Side-chain replacements in a minibinder against an IrrE N-terminal-like domain-containing protein

The target is an IrrE N-terminal-like domain-containing protein from Bacillota.

Target sequence: MLQRAETIYQKANELVKRCGTRDTLRIADEIGIYIHHIDDFKELLGMYSYQHKERHILLNANMDYITTQMVCGHEIGHDALHRERAKVGMGLQEFTLFDMRNEMEYEANAFSAHLRIDNEELFELMGQGYDVVQLSSIMGTNINLMLIKLNELNRMGCQLNLPYIPRSDFLKNVTV

Starting binder sequence: MLTEKELFEDSKEQLEEYVKNGDEKGFKIEAEMTQAILKHIFGDTEEAKKLLKENKKFVKKEWKKFNQ

Predicted starting complex, target first:
Amino acid sequence: MLQRAETIYQKANELVKRCGTRDTLRIADEIGIYIHHIDDFKELLGMYSYQHKERHILLNANMDYITTQMVCGHEIGHDALHRERAKVGMGLQEFTLFDMRNEMEYEANAFSAHLRIDNEELFELMGQGYDVVQLSSIMGTNINLMLIKLNELNRMGCQLNLPYIPRSDFLKNVTV
Amino acid sequence: MLTEKELFEDSKEQLEEYVKNGDEKGFKIEAEMTQAILKHIFGDTEEAKKLLKENKKFVKKEWKKFNQ
Repeated sequence: MLQRAETIYQKANELVKRCGTRDTLRIADEIGIYIHHIDDFKELLGMYSYQHKERHILLNANMDYITTQMVCGHEIGHDALHRERAKVGMGLQEFTLFDMRNEMEYEANAFSAHLRIDNEELFELMGQGYDVVQLSSIMGTNINLMLIKLNELNRMGCQLNLPYIPRSDFLKNVTV
Repeated sequence: MLTEKELFEDSKEQLEEYVKNGDEKGFKIEAEMTQAILKHIFGDTEEAKKLLKENKKFVKKEWKKFNQ
């Protein structure tokens, strides 16, 4: 039975190969997603929307480069993994959807981690003895995204020591 | 698939649910998402502008209920 973690990795890796880049803004453009840079977001870092048969990513214009790349990768993850949306009634389906929303957010973060973080470069740096803080700095990524990357590699069979359990909702708490 | 009006009506239902559940963060996010779609994706149509104005008015009203 194919693991979900392997599927998410394979889909993200195929996009990187197809587009020839890990720049998530260039990936979104290459696959036909309209990117909007929004300067009046107060709560949101980004969002994915399907309207009028077009795919849209709206990004908080006040994010730094690293945050912009990972948030865009997160929204591409929703396009790749969760494109279908349906209105959900109240009650049991709302409770179930709430649990699925947390899992969906983790999956979008895992997708973003695979888009941004090259396996060969990561393993080379780990072989040099760098810890997760150093890896994040050298590879230019958020430490929480790096933790998700390492967790996903462990789900796929690696035996890496994680200093902390990654949070599924860490992007909701990022301040710009 | 969704029209501007359908999005507006769906948003009202979700905002009322967030008030019912005491979910302040979810309320703010839902309002911001809906306003962003009406403003930046549907653009400058008179219907989108009208619905955006109505949404902001409804959000302000519902927020007061949420904090009572």

All structures and effects on binding described here are computational predictions, not measurements.

Trial 1 makes Glu32Gln/Phe42Ile in the binder's second helix. Glu32 lies against the target loop from Phe41 to Leu44, hydrogen bonding to the backbone of Lys42, Glu43 and Leu44, while binder Phe42 touches target Gln51 and His52. With these replacements, predicted binding appears greatly diminished, and the starting design is retained. The variant cannot be placed reliably on the target. A neutral amide may hold the loop less well than a carboxylate, but either replacement could be responsible.

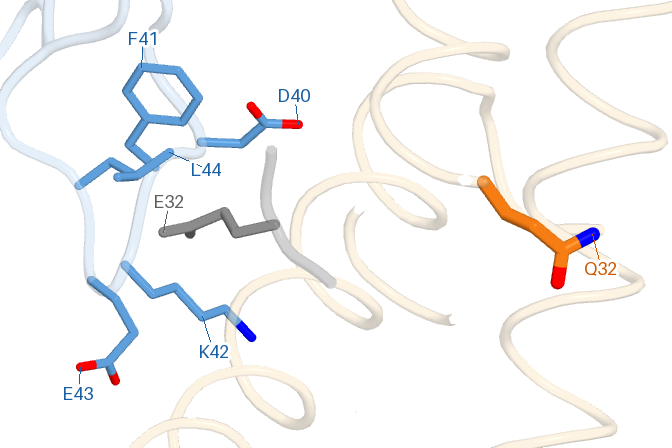
Glu32Gln, overlaid on the earlier pose, with the old side chain gray, the new one orange and target Asp40 to Leu44 blue. Dashes in these pictures mark polar contacts in a single prediction; only those that persist from model to model count as bonds in the text.

Trial 2 makes Ile41Phe in the second helix, where isoleucine touches target Gln51 and His56. The replacement leaves predicted binding essentially as it was and is not kept. The ring also reaches target Ser49 and Leu58, and its backbone hydrogen bonds to His52, but binder Phe42 loses contact with His52. Gains and losses may cancel.

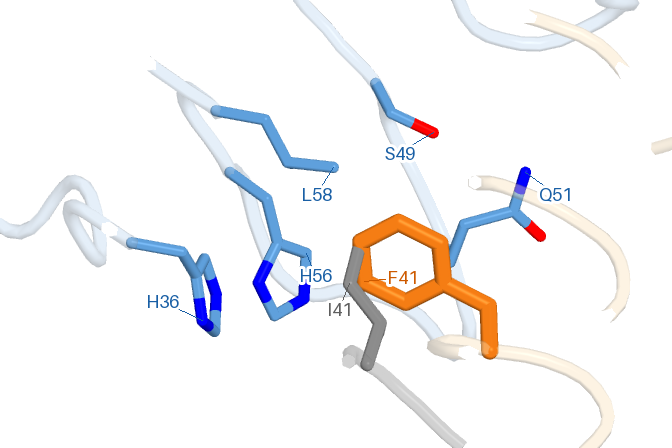
Ile41Phe with target His36, Ser49, Gln51, His56 and Leu58.

Trial 3 makes Ile37Leu one helical turn earlier, where isoleucine rests on target Met47 and Gln51. If the binder takes on leucine, its engagement is expected to be preserved, and Ile37 stays. Leucine keeps only the Met47 contact, suggesting that this hydrophobic pairing matters more than the one with Gln51.

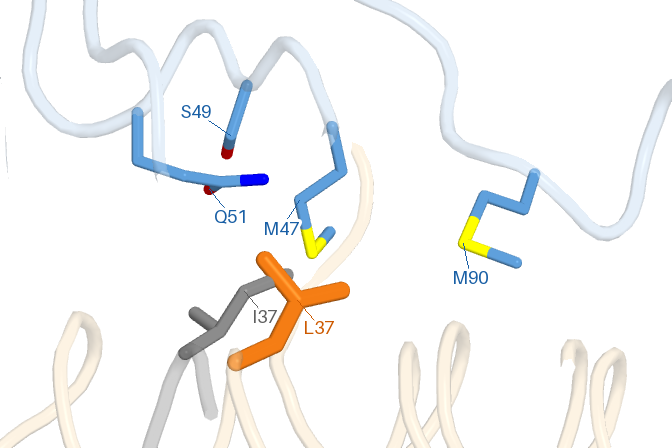
Ile37Leu with target Met47, Ser49, Gln51 and Met90.

Trial 4 makes Ile41Trp, again replacing the isoleucine next to target Gln51 and His56. The variant is predicted to bind less avidly than the best design so far and is dropped. Tryptophan covers the same strand residues as phenylalanine and hydrogen bonds to target Ser49, but the binder shifts, losing contacts with target Ile38, Phe41 and His52. The indole is probably too bulky here.

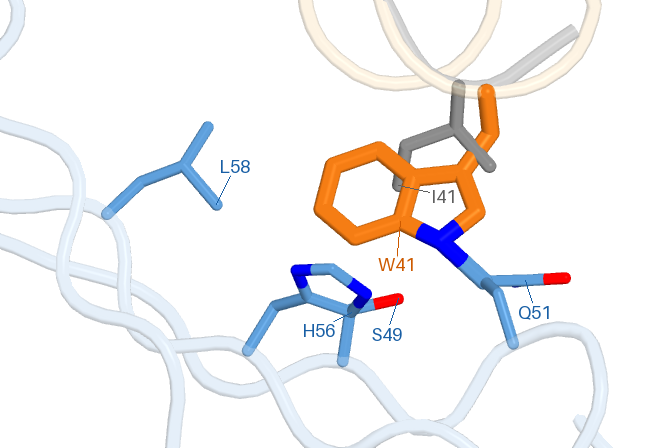
Ile41Trp with target Ser49, Gln51, His56 and Leu58, the old binder overlaid on the new pose.

Trial 5 makes Leu2Gln in the binder's N-terminal loop, where leucine only grazes target Gln51. The computed outcome is a gain in binding, and Gln2 is carried forward. It forms a backbone hydrogen bond with target His52, and binder Ile37 gains contact with target Ser49. A polar residue may suit this edge of the interface better.

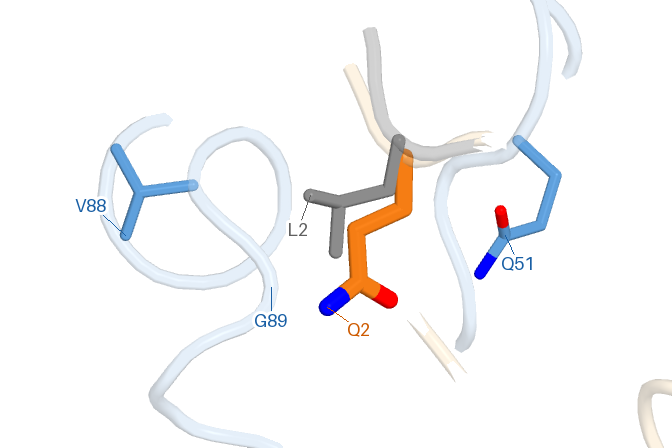
Leu2Gln with target Gln51, Val88 and Gly89.

Trial 6 makes Met1Ser/Glu32Val. Met1 touches target Tyr50 and shares a backbone hydrogen bond with target Lys87, while Glu32 holds the backbone of target Lys42 to Leu44. When the pair is introduced, predicted binding declines sharply, and neither is kept. No reliable binding mode emerges. Valine cannot make glutamate's side-chain hydrogen bonds, a plausible cause, though Ser1 may contribute.

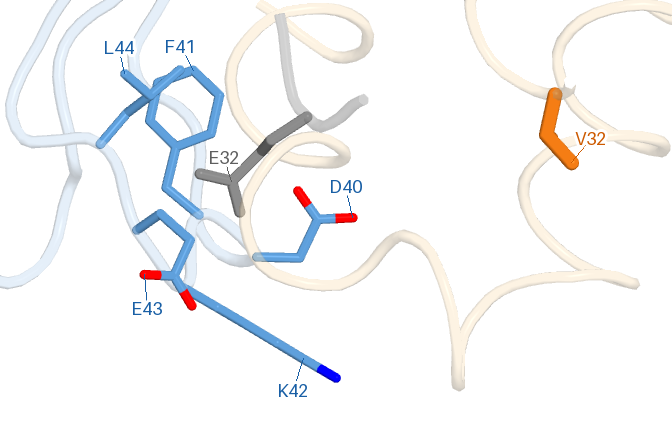
Glu32Val, overlaid on the earlier pose, with target Asp40 to Leu44.

Trial 7 makes Lys28Tyr in the second helix, where lysine lies against target Glu43. In the presence of tyrosine, modelled binding appears much diminished, so Lys28 stays. The ring touches target Lys42 and Glu43, while binder Ile37 loses target Ser49. The contacts hardly explain so large a loss, although removing a positive charge beside Glu43 may matter.

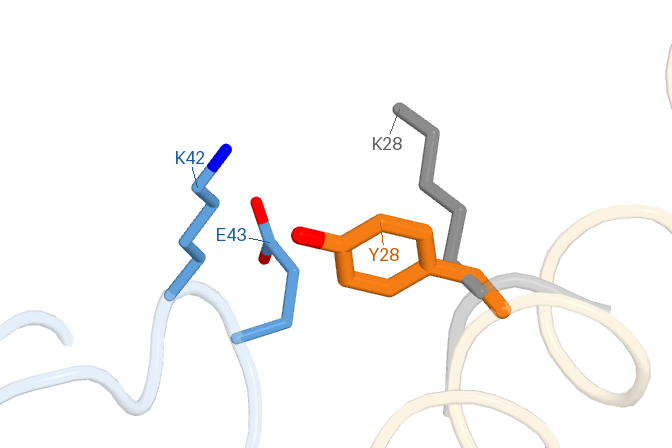
Lys28Tyr with target Lys42 and Glu43.

Trial 8 makes Lys5Arg/Glu30Gln, in the first and second helices respectively, where neither residue touches the target consistently. The pair leaves predicted binding about where it was and is not adopted. Arg5 still has no stable partner and Gln30 merely brushes target Met90, so both positions seem peripheral.

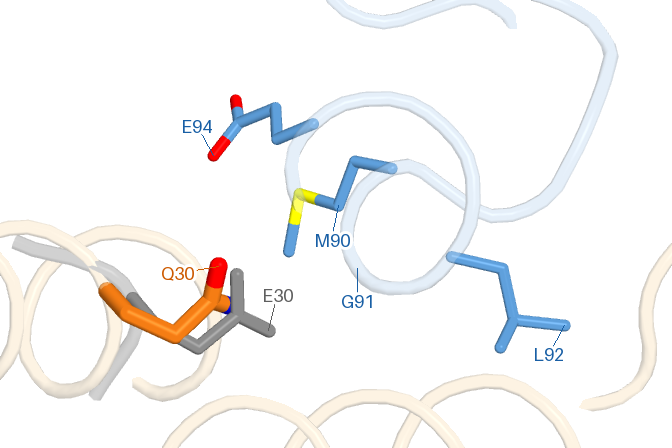
Glu30Gln with target Met90, Gly91, Leu92 and Glu94.

Trial 9 makes Gln14His/Glu32Arg. Gln14, in the first helix, has no lasting target contact, whereas Glu32 bonds to the target's loop backbone. If the binder takes on both, engagement is expected to be severely impaired, and they are discarded. His14 touches target Gln93 and Arg32 forms a salt bridge with target Glu43, but the backbone hydrogen bonds disappear, which probably outweighs these gains.

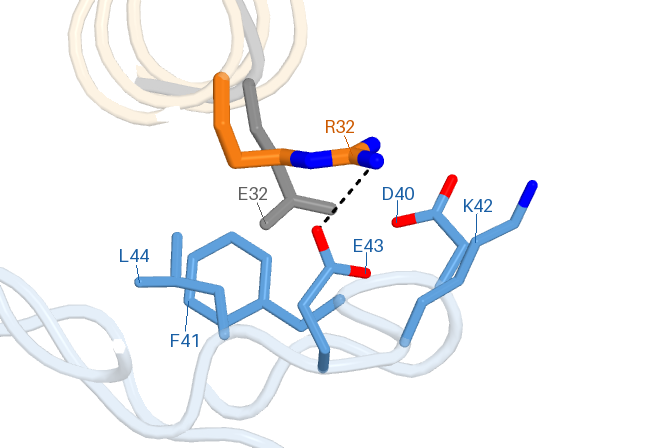
Glu32Arg with target Asp40 to Leu44.

Trial 10 makes Glu32Lys alone, replacing the same loop-binding glutamate. The variant is predicted to bind far less avidly than the best design so far, and Glu32 stays. Lysine pairs with target Glu43, but the backbone hydrogen bonds vanish, and binder Lys28 and Met33 lose target Glu43 and Leu44, respectively. This isolates position 32 and suggests that the loop needs a carboxylate to accept hydrogen bonds from its backbone amides, a role that a salt bridge does not replace.

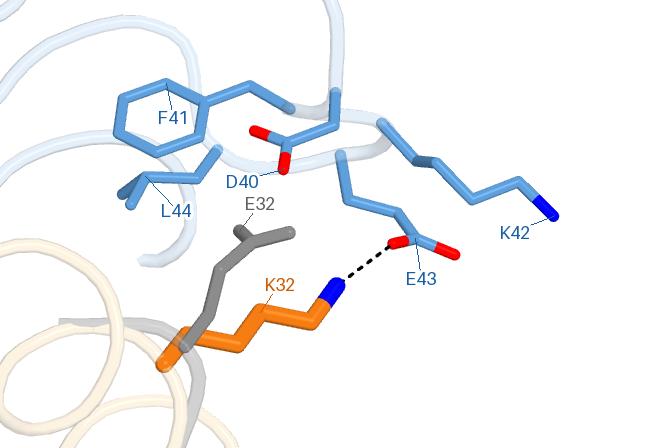
Glu32Lys with target Asp40 to Leu44.

Trial 11 makes Met1Asp/His40Tyr. Met1 contacts target Tyr50 and Lys87, and His40, in the second helix, rests on target Ile38. The predicted outcome is a gain in binding, and both are carried forward. Asp1 only skims target His52, whereas Tyr40 keeps Ile38 and adds packing and a hydrogen bond with target Asp40. Binder Lys25 and Ile29 now reach target Asn173, and Met33 trades target Leu44 for Val176. Tyrosine's longer reach and hydroxyl offer a plausible explanation, but neither replacement is tested alone.

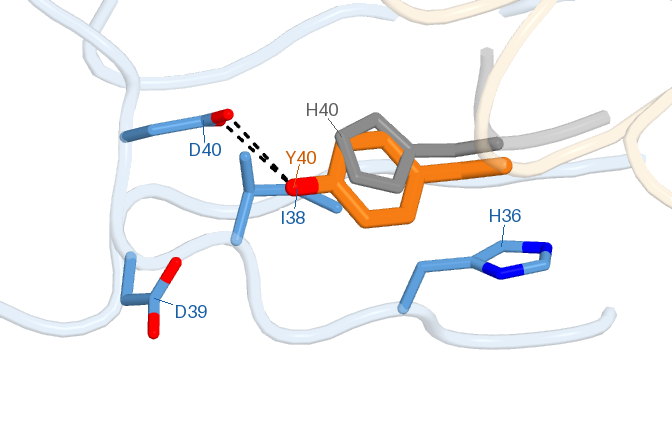
His40Tyr with target His36, Ile38, Asp39 and Asp40.

Trial 12 makes Gln2Ile, at a loop residue that no longer has a consistent target contact in the best design so far. When isoleucine is introduced, predicted binding declines steeply, so Gln2 remains. Ile2 touches target Gly89, the binder shifts, and the contacts with target Asn173 and Val176 are lost. A hydrophobic residue here may favor a poorer placement, consistent with glutamine also outperforming leucine.

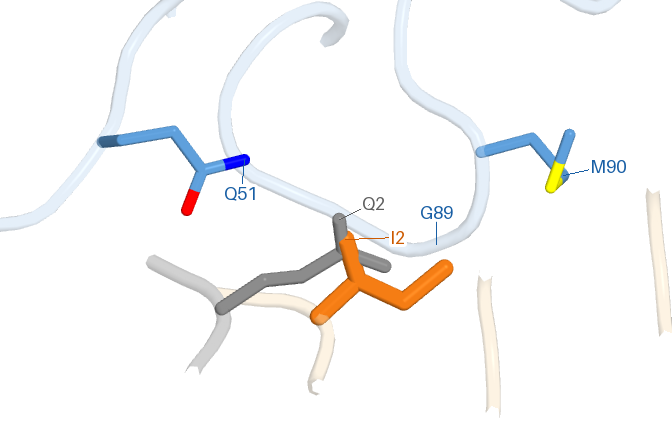
Gln2Ile with target Gln51, Gly89 and Met90.

Trial 13 makes Lys25Gln/Tyr40Arg in the second helix. Lys25 forms a salt bridge with target Glu43 and touches Asn173, while Tyr40 engages target Ile38 and Asp40. In the presence of both replacements, computed binding appears greatly diminished, and neither is kept. Gln25 scarcely reaches Glu43, and Arg40 keeps Ile38 but does not pair with Asp40. Binder Glu32 now sits near the like charge of target Glu43, a repulsion that Lys25 may have offset. Either replacement could contribute.

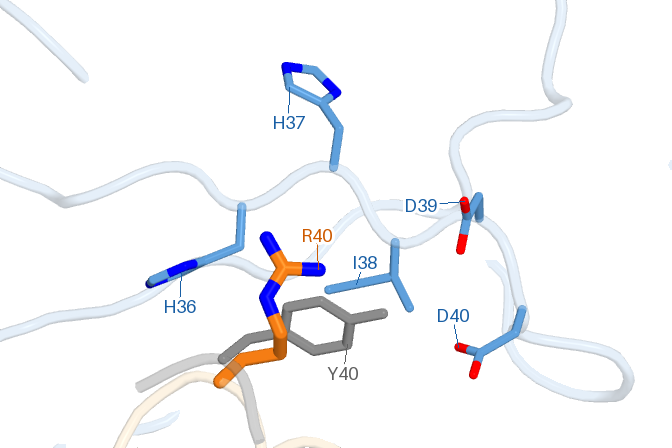
Tyr40Arg with target His36 to Asp40.

Trial 14 makes Met33Arg in the second helix, where methionine touches target Met47 and Val176. In effect, this leaves predicted binding unchanged, and Met33 stays. Arginine lies against target Met47 and Thr175, while binder Lys25 loses its salt bridge. Arginine's long aliphatic stem probably stands in for methionine.

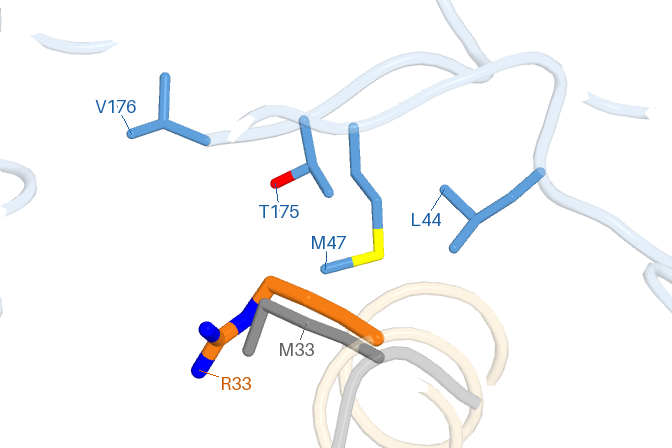
Met33Arg with target Leu44, Met47, Thr175 and Val176.

Trial 15 makes Gly26Lys/Met33Arg, replacing that same methionine and a second-helix glycine with no stable target partner. If the binder takes on both, engagement is predicted to be preserved, and the best design so far is unchanged. Arg33 again meets target Met47 and Thr175, and Lys26 finds no lasting contact, which may be why it adds nothing.

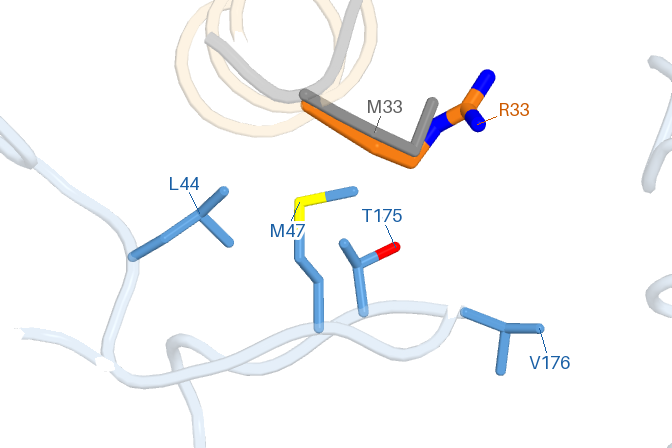
Met33Arg in the double variant, with target Leu44, Met47, Thr175 and Val176.

Trial 16 makes Lys25Leu/Gly26Lys. Lys25 engages target Glu43 and Asn173, while Gly26 has no regular partner. The variant is expected to bind less avidly than the best design so far and is dropped. Leu25 touches Glu43 without a salt bridge, Lys26 pairs with target Asp99, and the binder shifts, losing contacts with target Asn173, Val176 and Gln51. Since Lys26 is tolerated in trial 15, losing Lys25 is the likelier cause, though the two replacements may act together.

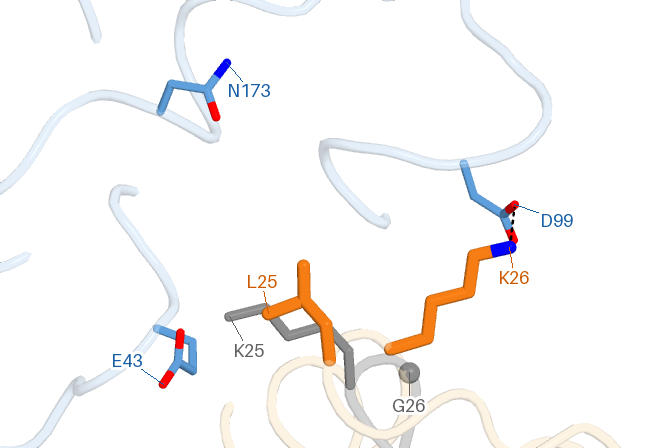
Lys25Leu/Gly26Lys with target Glu43, Asp99 and Asn173.

Trial 17 makes Lys5Arg/Ile37Met. Lys5 has no persistent target contact, and Ile37 rests on target Met47 and Gln51. The predicted outcome is a loss of binding, and neither is kept. Met37 touches target Met47, Ser49 and Met90, while the binder's contacts with Asn173 and Val176 disappear. Arg5 remains unengaged and is tolerated in trial 8, so the longer, more flexible methionine is the more probable cause.

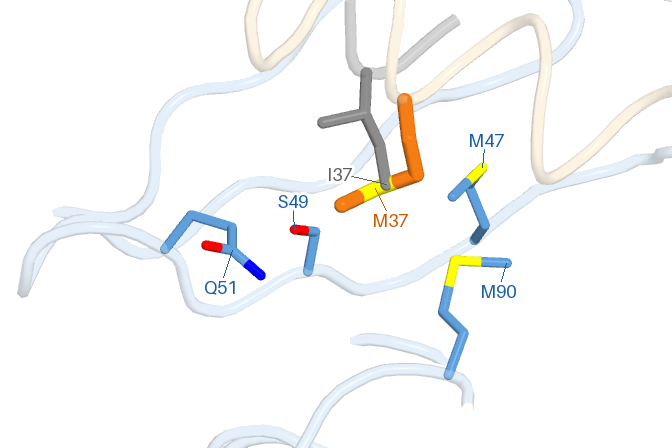
Ile37Met with target Met47, Ser49, Gln51 and Met90.

The best design overall comes from trial 11 and carries Met1Asp/Leu2Gln/His40Tyr. It is predicted to bind far better than the starting design, with a confidently modelled interface.

Final binder sequence: DQTEKELFEDSKEQLEEYVKNGDEKGFKIEAEMTQAILKYIFGDTEEAKKLLKENKKFVKKEWKKFNQ

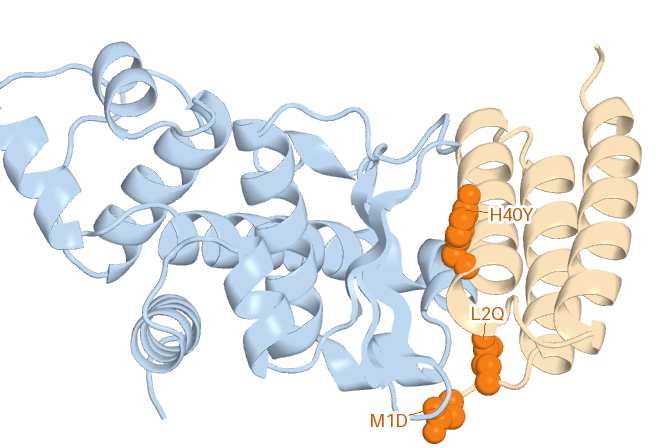
The final complex, with the target pale blue, the binder pale orange and side chains that differ from the start as orange spheres.

The predictions favor an interface carried by the binder's second helix and anchored by Glu32, whose carboxylate bonds to the backbone of target Lys42 to Leu44. Lysines at binder positions 25 and 28 sit beside target Glu43, and Lys39 pairs with target Asp40. Tyr40, favored together with Asp1, spans target Ile38 and Asp40. Against the target's strands, the predictions favor isoleucine or leucine at binder position 37 and isoleucine or phenylalanine at 41, with Phe42 retained beside target Gln51 and His52. Position 33 accepts the long side chain of methionine or arginine over target Met47, and position 2 does best with polar glutamine. The predictions disfavor replacing Glu32, even to gain a salt bridge, as well as removing the lysines near target Glu43, placing tryptophan at 41 or a branched hydrophobic residue at 2, and probably using methionine at 37.